Editing a minibinder against a Pseudoalteromonas STAS/SEC14 domain-containing protein

Target sequence: MKPHGISIGLSRVKSTFFIHIRAFGTLHHDDYEYMIPTIESALSEVKEPHLNVLIDITELDGWTMNAAWDDFKFGMKHRREFDKVAVICSLRWQKGVAQVSNWFMPGEIQSFDNHHDALVWLESQ

Starting binder sequence: SEVELLARREERRNGRLILVVVLRARRADGTVTQWTPLFITDGGDSPAEIEAWVEEHRRRAAAQ

Predicted complex (target, then binder):
């Protein structure tokens, strides 16, 4: 089996926390029981109720959708308001942007083809 | 940028290898990001394959 998974980064820029997520390979519904605790551990130190997210799906090959993934978005322990979500993807990943919107239910969501433009947008008004 | 490996844990569960690493990346502008990659594979990977994945993700964190 090819490796698959997620990588979660937490950075502070001045006084603001940014959550960085990379997803790669093919995500299987059976793997969410390992992903959820990793997400919860990474977010355990963040107390802010409003968050911005940069998510890179450029290396995501796909995912198997099922009830477990729907439960995942509803079962996230650290539910927050995600004000802005920037999605880094290729144009072929239009359905991926819709899925990210379902996961985070963001106030604003926009896609980009590079990290720099995404960060500029995340920092804007 | 500079990347430091802070922690590494391997577990075998349900016929799978689960690998978690913690990386700290420091960029020239002073930004520090702590990454927690989670990898899931089958249990048949060789030690060399596992090391290649760790090194690849160190390299990716550096390229931020």
């Amino acid at each position: 089996m090819k490796p698959h998974g997620i990588s979660i980064g937490l950075s502070r820029v001045k006084s603001t926390f940014f959550i960085h997520i990379r997803a790669f390979g093919t995500l299987h519904h059976d793997d969410y029981e390992y992903m959820i605790p990793t997400i919860e551990s990474a977010l355990s130190e963040v107390k802010e109720p409003h968050l911005n997210v940069l998510i890179d799906i450029t290396e995501l090959d796909g995912w198997t959708m099922n009830a477990a993934w729907d439960d995942f978005k509803f079962g996230m322990k650290h539910r927050r308001e995600f004000d802005k979500v920037a999605v880094i993807c290729s144009l072929r990943w239009q359905k991926g942007v819709a899925q990210v919107s379902n996961w985070f239910m963001p106030g604003e969501i926009q896609s980009f083809d590079n990290h720099h433009d995404a960060l500029v947008w995340l920092e804007s008004q | 940028s500079e990347v430091e490996l802070l922690a590494r844990r391997e577990e075998r569960r349900n016929g799978r290898l689960i690998l978690v690493v913690v990386l700290r990346a420091r960029r020239a502008d002073g930004t520090v990001t702590q990454w927690t990659p989670l990898f899931i594979t089958d249990g048949g990977d060789s030690p060399a394959e596992i090391e290649a994945w760790v090194e690849e993700h160190r390299r990716r964190a550096a390229a931020q």

The target is a STAS/SEC14 domain-containing protein from Pseudoalteromonas, or possibly one domain of it. The third strand of the 64-residue binder pairs, backbone to backbone, with the target strand running from His4 to Leu10. Beside it lie a target helix bearing Asp31, Tyr34, Met35 and Thr38, and another target strand bearing His20, Arg22 and Phe24.

None of these binders has been made or assayed; all structures and effects on binding are predictions. Each round edits the parent sequence, meaning the best binder so far.

Problem 1. Binder Gln64 only grazes target Arg22 and His115. What follows from changing glutamine 64 to arginine?

Solution. Predicted affinity falls sharply, and the edit is dropped. The variant cannot be placed reliably on the target, which the faint original contacts do not explain.

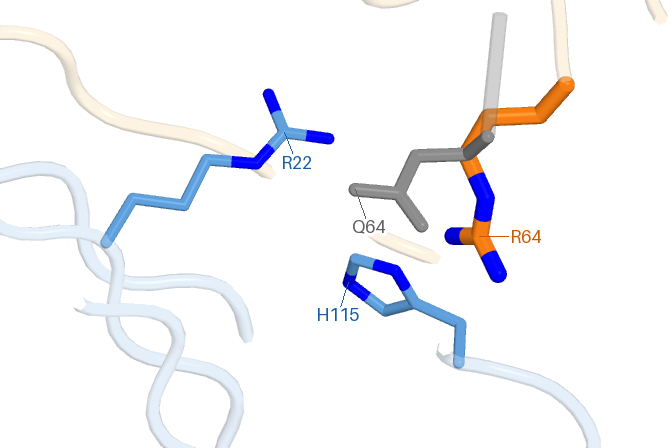
Glutamine 64 to arginine, overlaid on the parent's pose near target Arg22 and His115, with the old side chain gray, the new one orange and target residues blue. The close-ups each come from a single predicted structure, whose polar contacts are dashed; the text goes by what most predictions agree on, which may be fewer bonds.

Problem 2. Binder Leu38 pairs with the backbone of target Ile6 and rests against target Ile6, Tyr34, Met35 and Thr38. How does leucine 38 to valine fare?

Solution. The variant is a poorer predicted binder and is set aside. Valine keeps the backbone bond but packs only against target Thr38, probably because it is too short to fill the space between strand and helix.

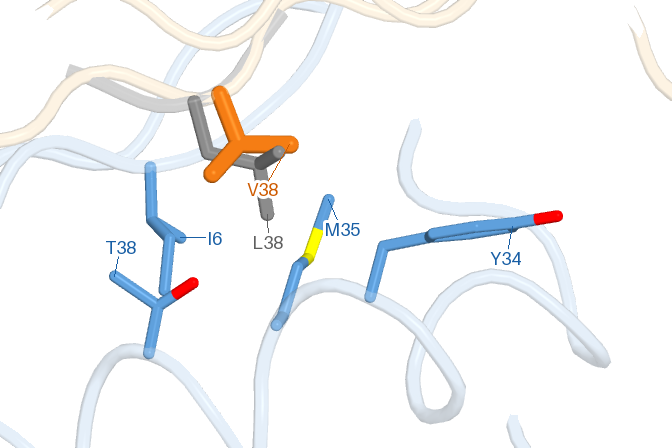
Leucine 38 to valine, with target Ile6, Tyr34, Met35 and Thr38.

Problem 3. Binder Ile40 bonds through its backbone to target His4 and nestles among target His4, Asp31 and Tyr34, while binder Arg60 forms a salt bridge with target Glu59. What do isoleucine 40 to valine and arginine 60 to isoleucine do together?

Solution. The pair is predicted to be severely damaging, so the parent sequence stays. No dependable complex emerges. Reduced packing and loss of the salt bridge could both contribute.

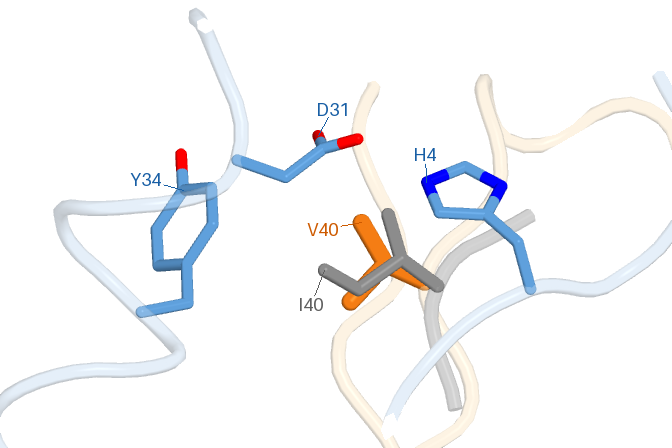
Isoleucine 40 to valine, overlaid on the parent's pose, with target His4, Asp31 and Tyr34.

Problem 4. Binder Trp35 covers target Ser7, Ile8, Gly9, His20 and Arg22, and binder Phe39 meets target Phe24. What happens with tryptophan 35 to glutamate plus phenylalanine 39 to lysine?

Solution. Predicted affinity decreases greatly, and neither edit is kept. The binder's position becomes uncertain. Trading aromatic rings for charges probably removes packing surface and makes burial costly.

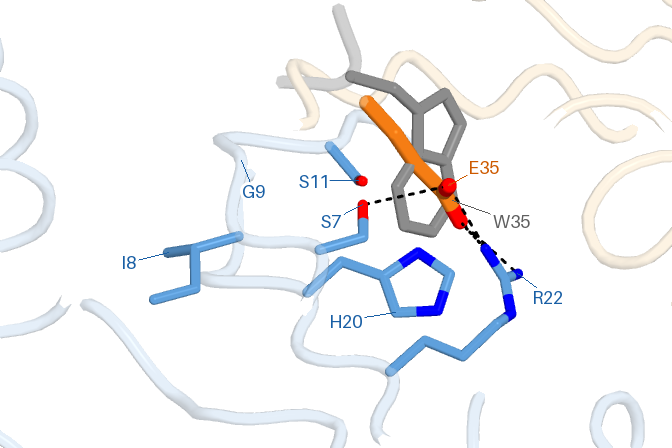
Tryptophan 35 to glutamate, with target Ser7, Ile8, Gly9, Ser11, His20 and Arg22.

Problem 5. Arg27, in the binder's second strand, has no lasting contact with the target. What is the effect of arginine 27 to isoleucine?

Solution. The variant is expected to be a much weaker binder and is discarded. It has no reliable placement, and the contacts offer no explanation, though the arginine might support the binder's own fold.

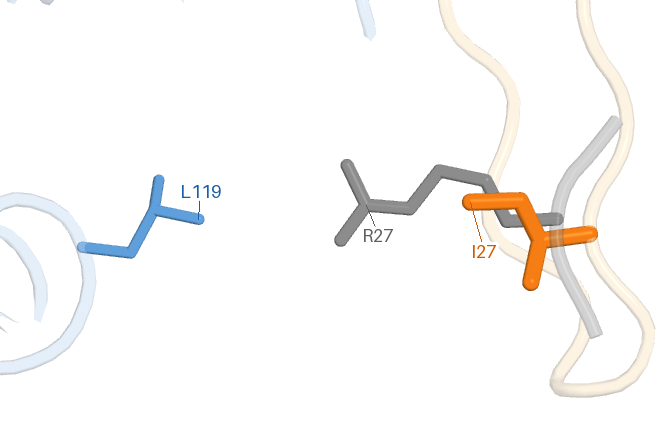
Arginine 27 to isoleucine, overlaid on the parent's pose, with target Leu119.

Problem 6. Binder Pro37 touches target Ser7, while Glu56, in the binder's helix, makes no regular target contact. How do proline 37 to histidine and glutamate 56 to aspartate fare?

Solution. Predicted affinity rises, and both edits enter the parent sequence. Binder His37 adds a hydrogen bond to target Ser7, and binder His57 now meets target Arg22; binder Asp56 stays clear of the target. The new bond and the removal of proline, which suits strands poorly, are plausible causes, though neither edit is tried alone.

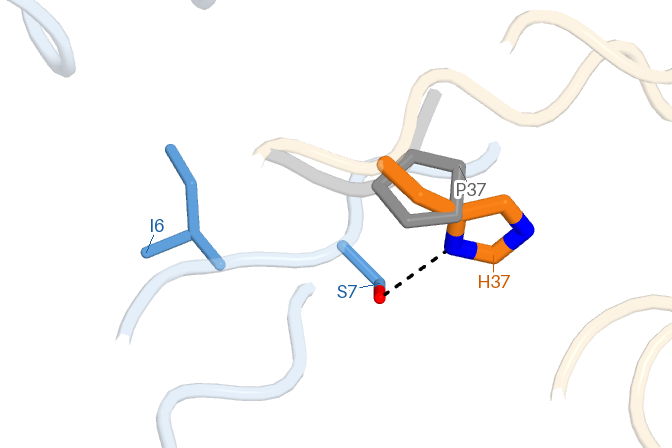
Proline 37 to histidine, with target Ile6 and Ser7.

Problem 7. Binder Ile40 sits among target His4, Asp31 and Tyr34, and binder Asp42 brushes target Met1 and His4. What comes of isoleucine 40 to lysine with aspartate 42 to isoleucine?

Solution. This is a far poorer predicted binder, and it is not retained. The binder shifts, and neither new residue holds a target contact. Binder Arg16 loses its salt bridge to target Asp31, and binder Thr33 leaves target Gly9 and Ser11, although binder Gln34 picks up the latter. A charge in the isoleucine's snug site is a likely culprit, but the edits are not separated.

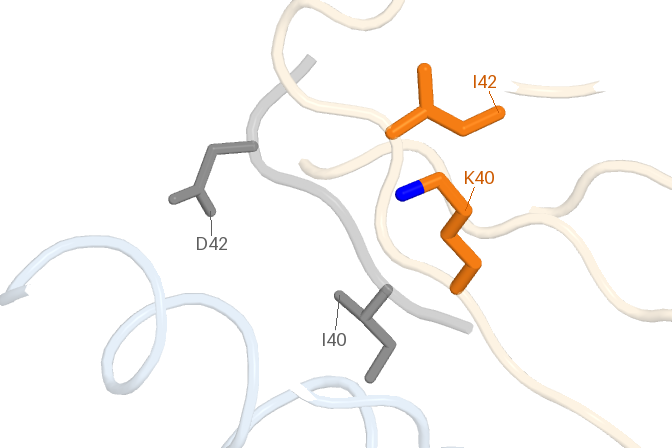
Isoleucine 40 to lysine and aspartate 42 to isoleucine, with the parent overlaid on the variant's pose.

Problem 8. Binder Leu38 contacts target Ile6, Tyr34, Met35 and Thr38, and Trp53 in the binder's helix leans on target Pro3. What results from leucine 38 to isoleucine and tryptophan 53 to phenylalanine?

Solution. Predicted affinity decreases, leaving the parent sequence unchanged. Binder Phe53 still reaches target Pro3, but binder Ile38 no longer packs against target Ile6 or Tyr34. Binder Arg13 gains contact with target Tyr34, while binder His57 loses target Arg22. Branching near the backbone may fit position 38 poorly, as with valine, though the smaller ring at 53 could also matter.

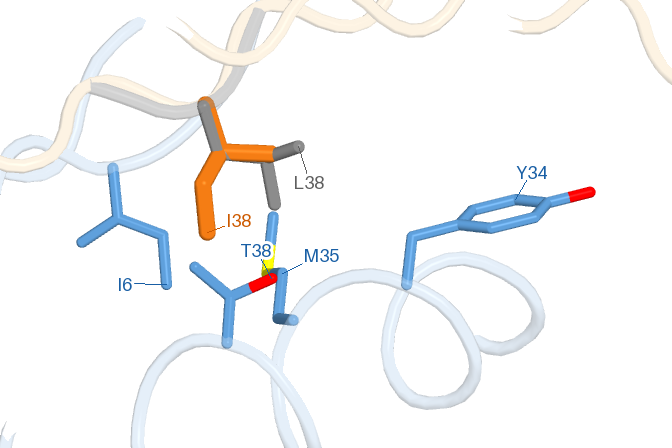
Leucine 38 to isoleucine, with target Ile6, Tyr34, Met35 and Thr38.

Problem 9. Binder His37 hydrogen-bonds to target Ser7, and binder Phe39 lies against target Pro3 and Phe24. What do histidine 37 to threonine and phenylalanine 39 to valine bring?

Solution. The pair is predicted to be advantageous and is carried forward. Threonine preserves the hydrogen bond, valine touches only target Pro3, and binder His57 parts from target Arg22. These reduced contacts do not explain the gain; the preference of both new residues for strands may steady the pairing.

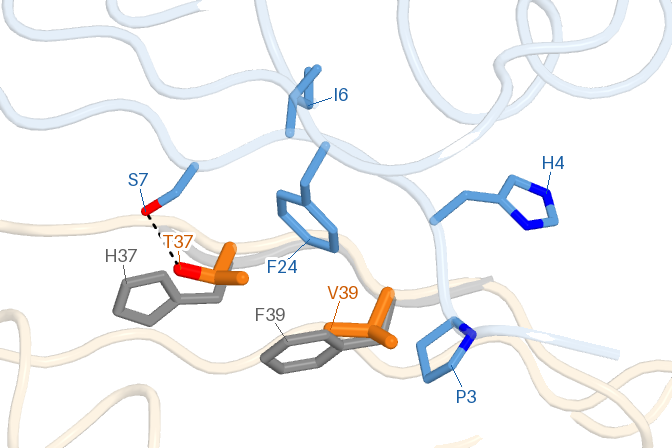
Histidine 37 to threonine and phenylalanine 39 to valine, with target Pro3, His4, Ile6, Ser7 and Phe24.

Problem 10. Binder Trp35 covers target Ser7, Ile8, Gly9 and His20, while binder Thr36 pairs with target Ile8 and touches target Ala42. How does a round combining tryptophan 35 to glutamate and threonine 36 to valine turn out?

Solution. Predicted affinity falls steeply, and both edits are dropped. No trustworthy bound arrangement is found. Suspicion falls on the tryptophan edit shared with round 4, although neither round isolates it.

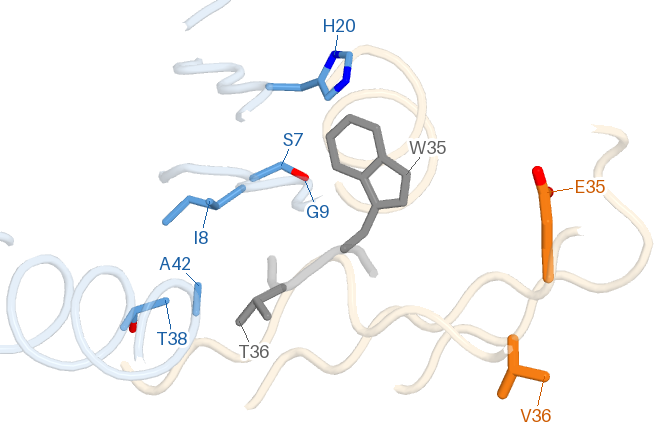
Tryptophan 35 to glutamate and threonine 36 to valine, overlaid on the parent's pose, with target Ser7, Ile8, Gly9, His20, Thr38 and Ala42.

Problem 11. Binder Val39 touches target Pro3. Binder Arg60 bridges to target Glu59 while lying against the similarly charged target Arg22. What follows from valine 39 to glutamate and arginine 60 to leucine?

Solution. A much weaker binder is expected, so the parent sequence stands. The complex is too uncertain to read. Losing the salt bridge, or placing a charge beside target Pro3, may outweigh any relief from repulsion.

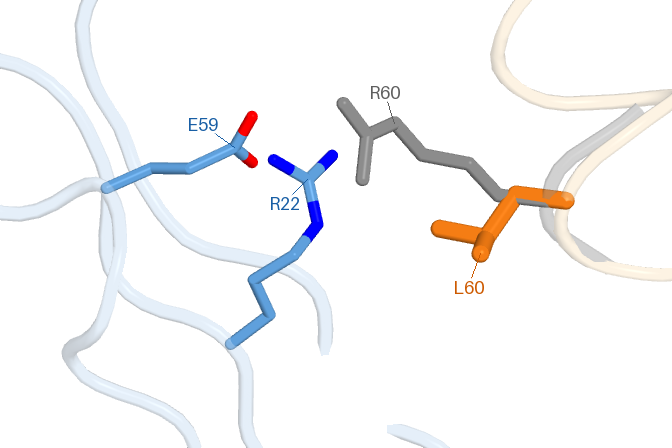
Arginine 60 to leucine, overlaid on the parent's pose, with target Arg22 and Glu59.

Problem 12. Ile18, in the binder's second strand, rests on target Tyr34, and binder Leu38 packs against target Tyr34, Met35 and Thr38. What happens with isoleucine 18 to alanine and leucine 38 to isoleucine?

Solution. The edits are predicted to be damaging and are left behind. Binder Ile38 keeps the leucine's contacts this time, but binder Ala18 falls short of target Tyr34. That lost packing may be responsible, even though binder Arg13 gains contact with the ring; a cost at position 38 remains possible.

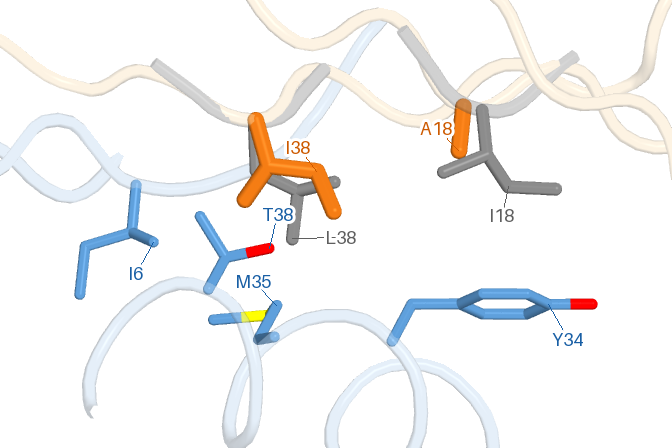
Leucine 38 to isoleucine and isoleucine 18 to alanine, with target Ile6, Tyr34, Met35 and Thr38.

Problem 13. Binder Ile18 contacts target Tyr34, and binder Gln64 skims target His115. How do isoleucine 18 to leucine and glutamine 64 to arginine fare?

Solution. Predicted affinity falls, and the parent sequence is kept. Binder Leu18 still meets target Tyr34, and binder Arg64 hydrogen-bonds to target His20. Among other shifts, binder Ile40 loses target Tyr34, binder Thr41 loses target Pro3, and binder Arg13 trades a salt bridge with target Glu33 for contact with target Tyr34. The losses may outweigh the new bond.

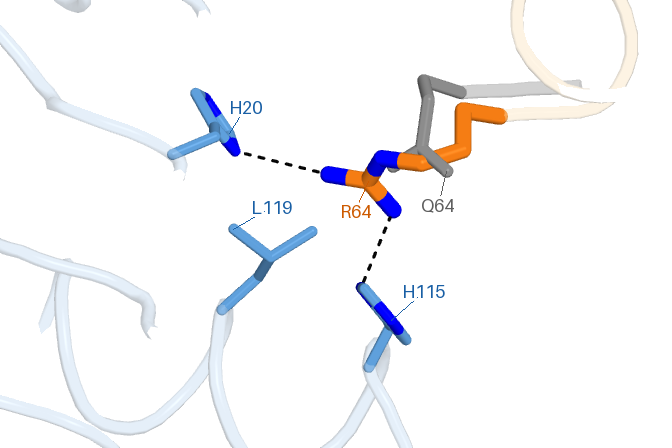
Glutamine 64 to arginine, with target His20, His115 and Leu119.

Problem 14. Binder Ile40 presents a nonpolar side chain to target His4, Asp31 and Tyr34. What does isoleucine 40 to glutamine do?

Solution. The result is a poorer predicted binder, which is not adopted. Glutamine retains target His4 and Tyr34 and hydrogen-bonds to target Asp30 and Asp31. Some packing is gained elsewhere, but the salt bridges from binder Arg13 and Arg16 to target Glu33 and Asp31 disappear. The new bonds probably fail to repay those losses and the cost of burying an amide.

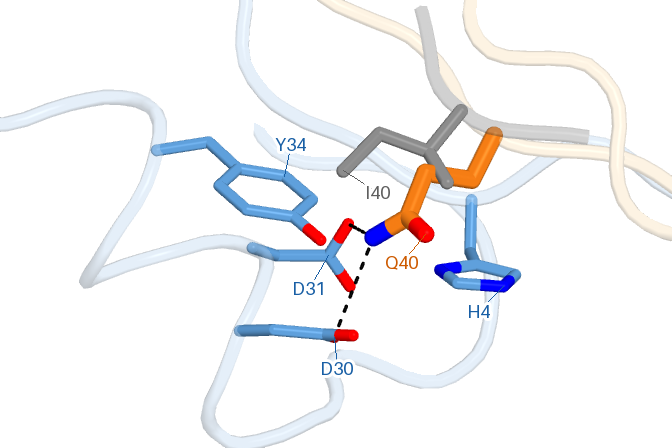
Isoleucine 40 to glutamine, with target His4, Asp30, Asp31 and Tyr34.

Problem 15. Binder Trp35 spans target Ser7, Ile8, Gly9 and His20. What is the effect of tryptophan 35 to glutamate alone?

Solution. Predicted affinity decreases drastically, and the edit is rejected. The binder again lacks a credible placement, so this edit could suffice to explain rounds 4 and 10. Target Gly9, having no side chain, probably leaves a hollow that a broad ring fills and glutamate cannot.

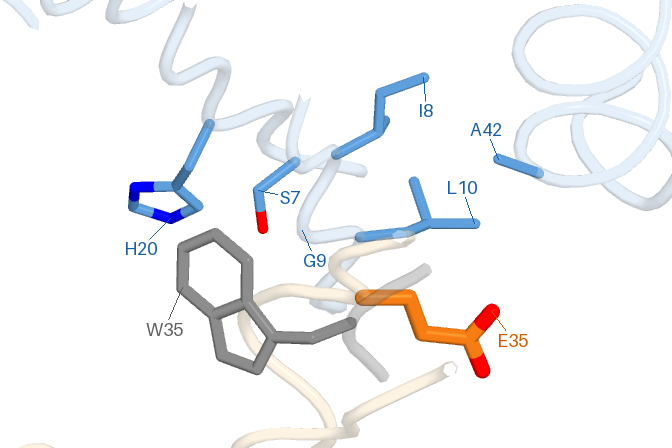
Tryptophan 35 to glutamate, overlaid on the parent's pose, with target Ser7, Ile8, Gly9, Leu10, His20 and Ala42.

Problem 16. Binder Asp45, in the loop after the pairing strand, has no persistent target contact. What comes of aspartate 45 to proline?

Solution. Predicted affinity increases, and the edit joins the parent sequence. Proline settles against target Met1. It likely helps by supplying nonpolar surface, and it may also stiffen the loop.

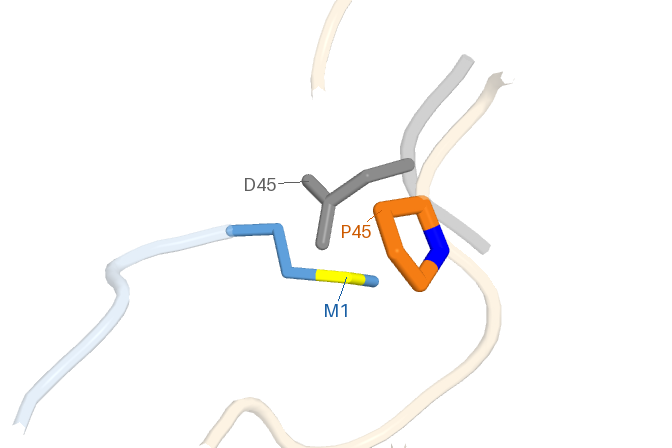
Aspartate 45 to proline, with target Met1.

Problem 17. Binder Gln34 pairs with the backbone of target Leu10. How does glutamine 34 to glutamate fare?

Solution. The variant is expected to be a weaker binder and is passed over. The backbone bond survives, so the contacts do not explain the result. A negative charge may be unfavorable here.

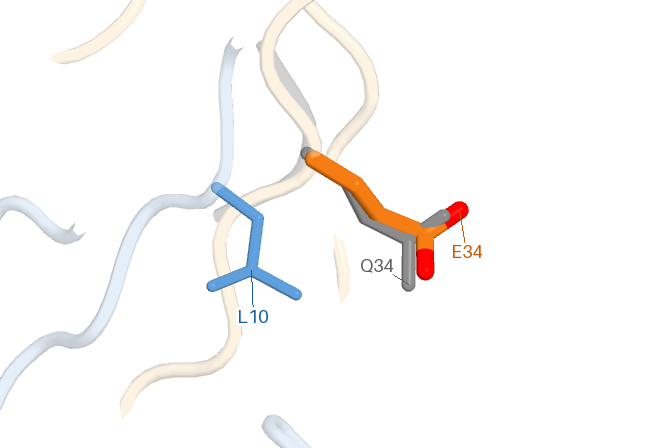
Glutamine 34 to glutamate, with target Leu10.

The best design overall comes from round 16: SEVELLARREERRNGRLILVVVLRARRADGTVTQWTTLVITDGGPSPAEIEAWVEDHRRRAAAQ

It carries proline 37 to threonine, phenylalanine 39 to valine, aspartate 45 to proline and glutamate 56 to aspartate. It is a far better predicted binder than the start, and its interface is modelled with confidence.

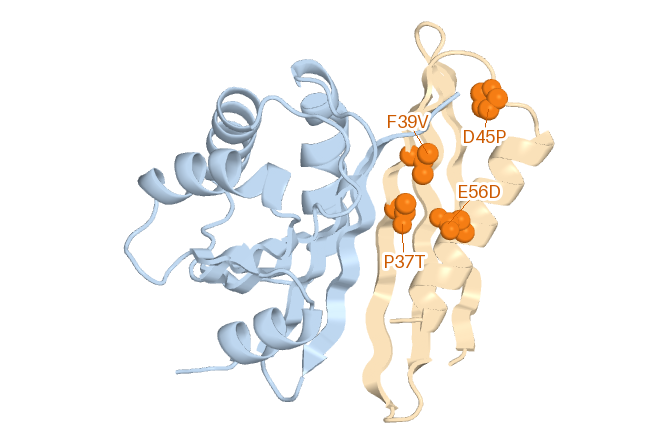
The final complex, with the target pale blue, the binder pale orange and side chains that differ from the start as orange spheres.

The predictions favor a binder strand whose positions 34, 36, 38 and 40 pair with target Leu10, Ile8, Ile6 and His4. Along it, they favor tryptophan at 35 over target Gly9, and a hydrogen-bonding residue at 37 facing target Ser7, best of all threonine accompanied by valine at 39. Around target Tyr34 they prefer nonpolar side chains of particular shapes: binder Leu38, Ile40 and probably Ile18. Binder Pro45 and Trp53 cover target Met1 and Pro3, while binder Arg16 and Arg60 supply salt bridges to target Asp31 and Glu59.

The predictions disfavor glutamate at binder positions 34 and 35, valine at 38 and polar side chains at 40. Charges at 39 and nonpolar replacements at 60 are also suspect, though they appear only alongside other edits. Binder Arg27 and Gln64 hardly engage the target, yet the replacements tried are predicted to be costly, so a lack of contact does not make a position free to change.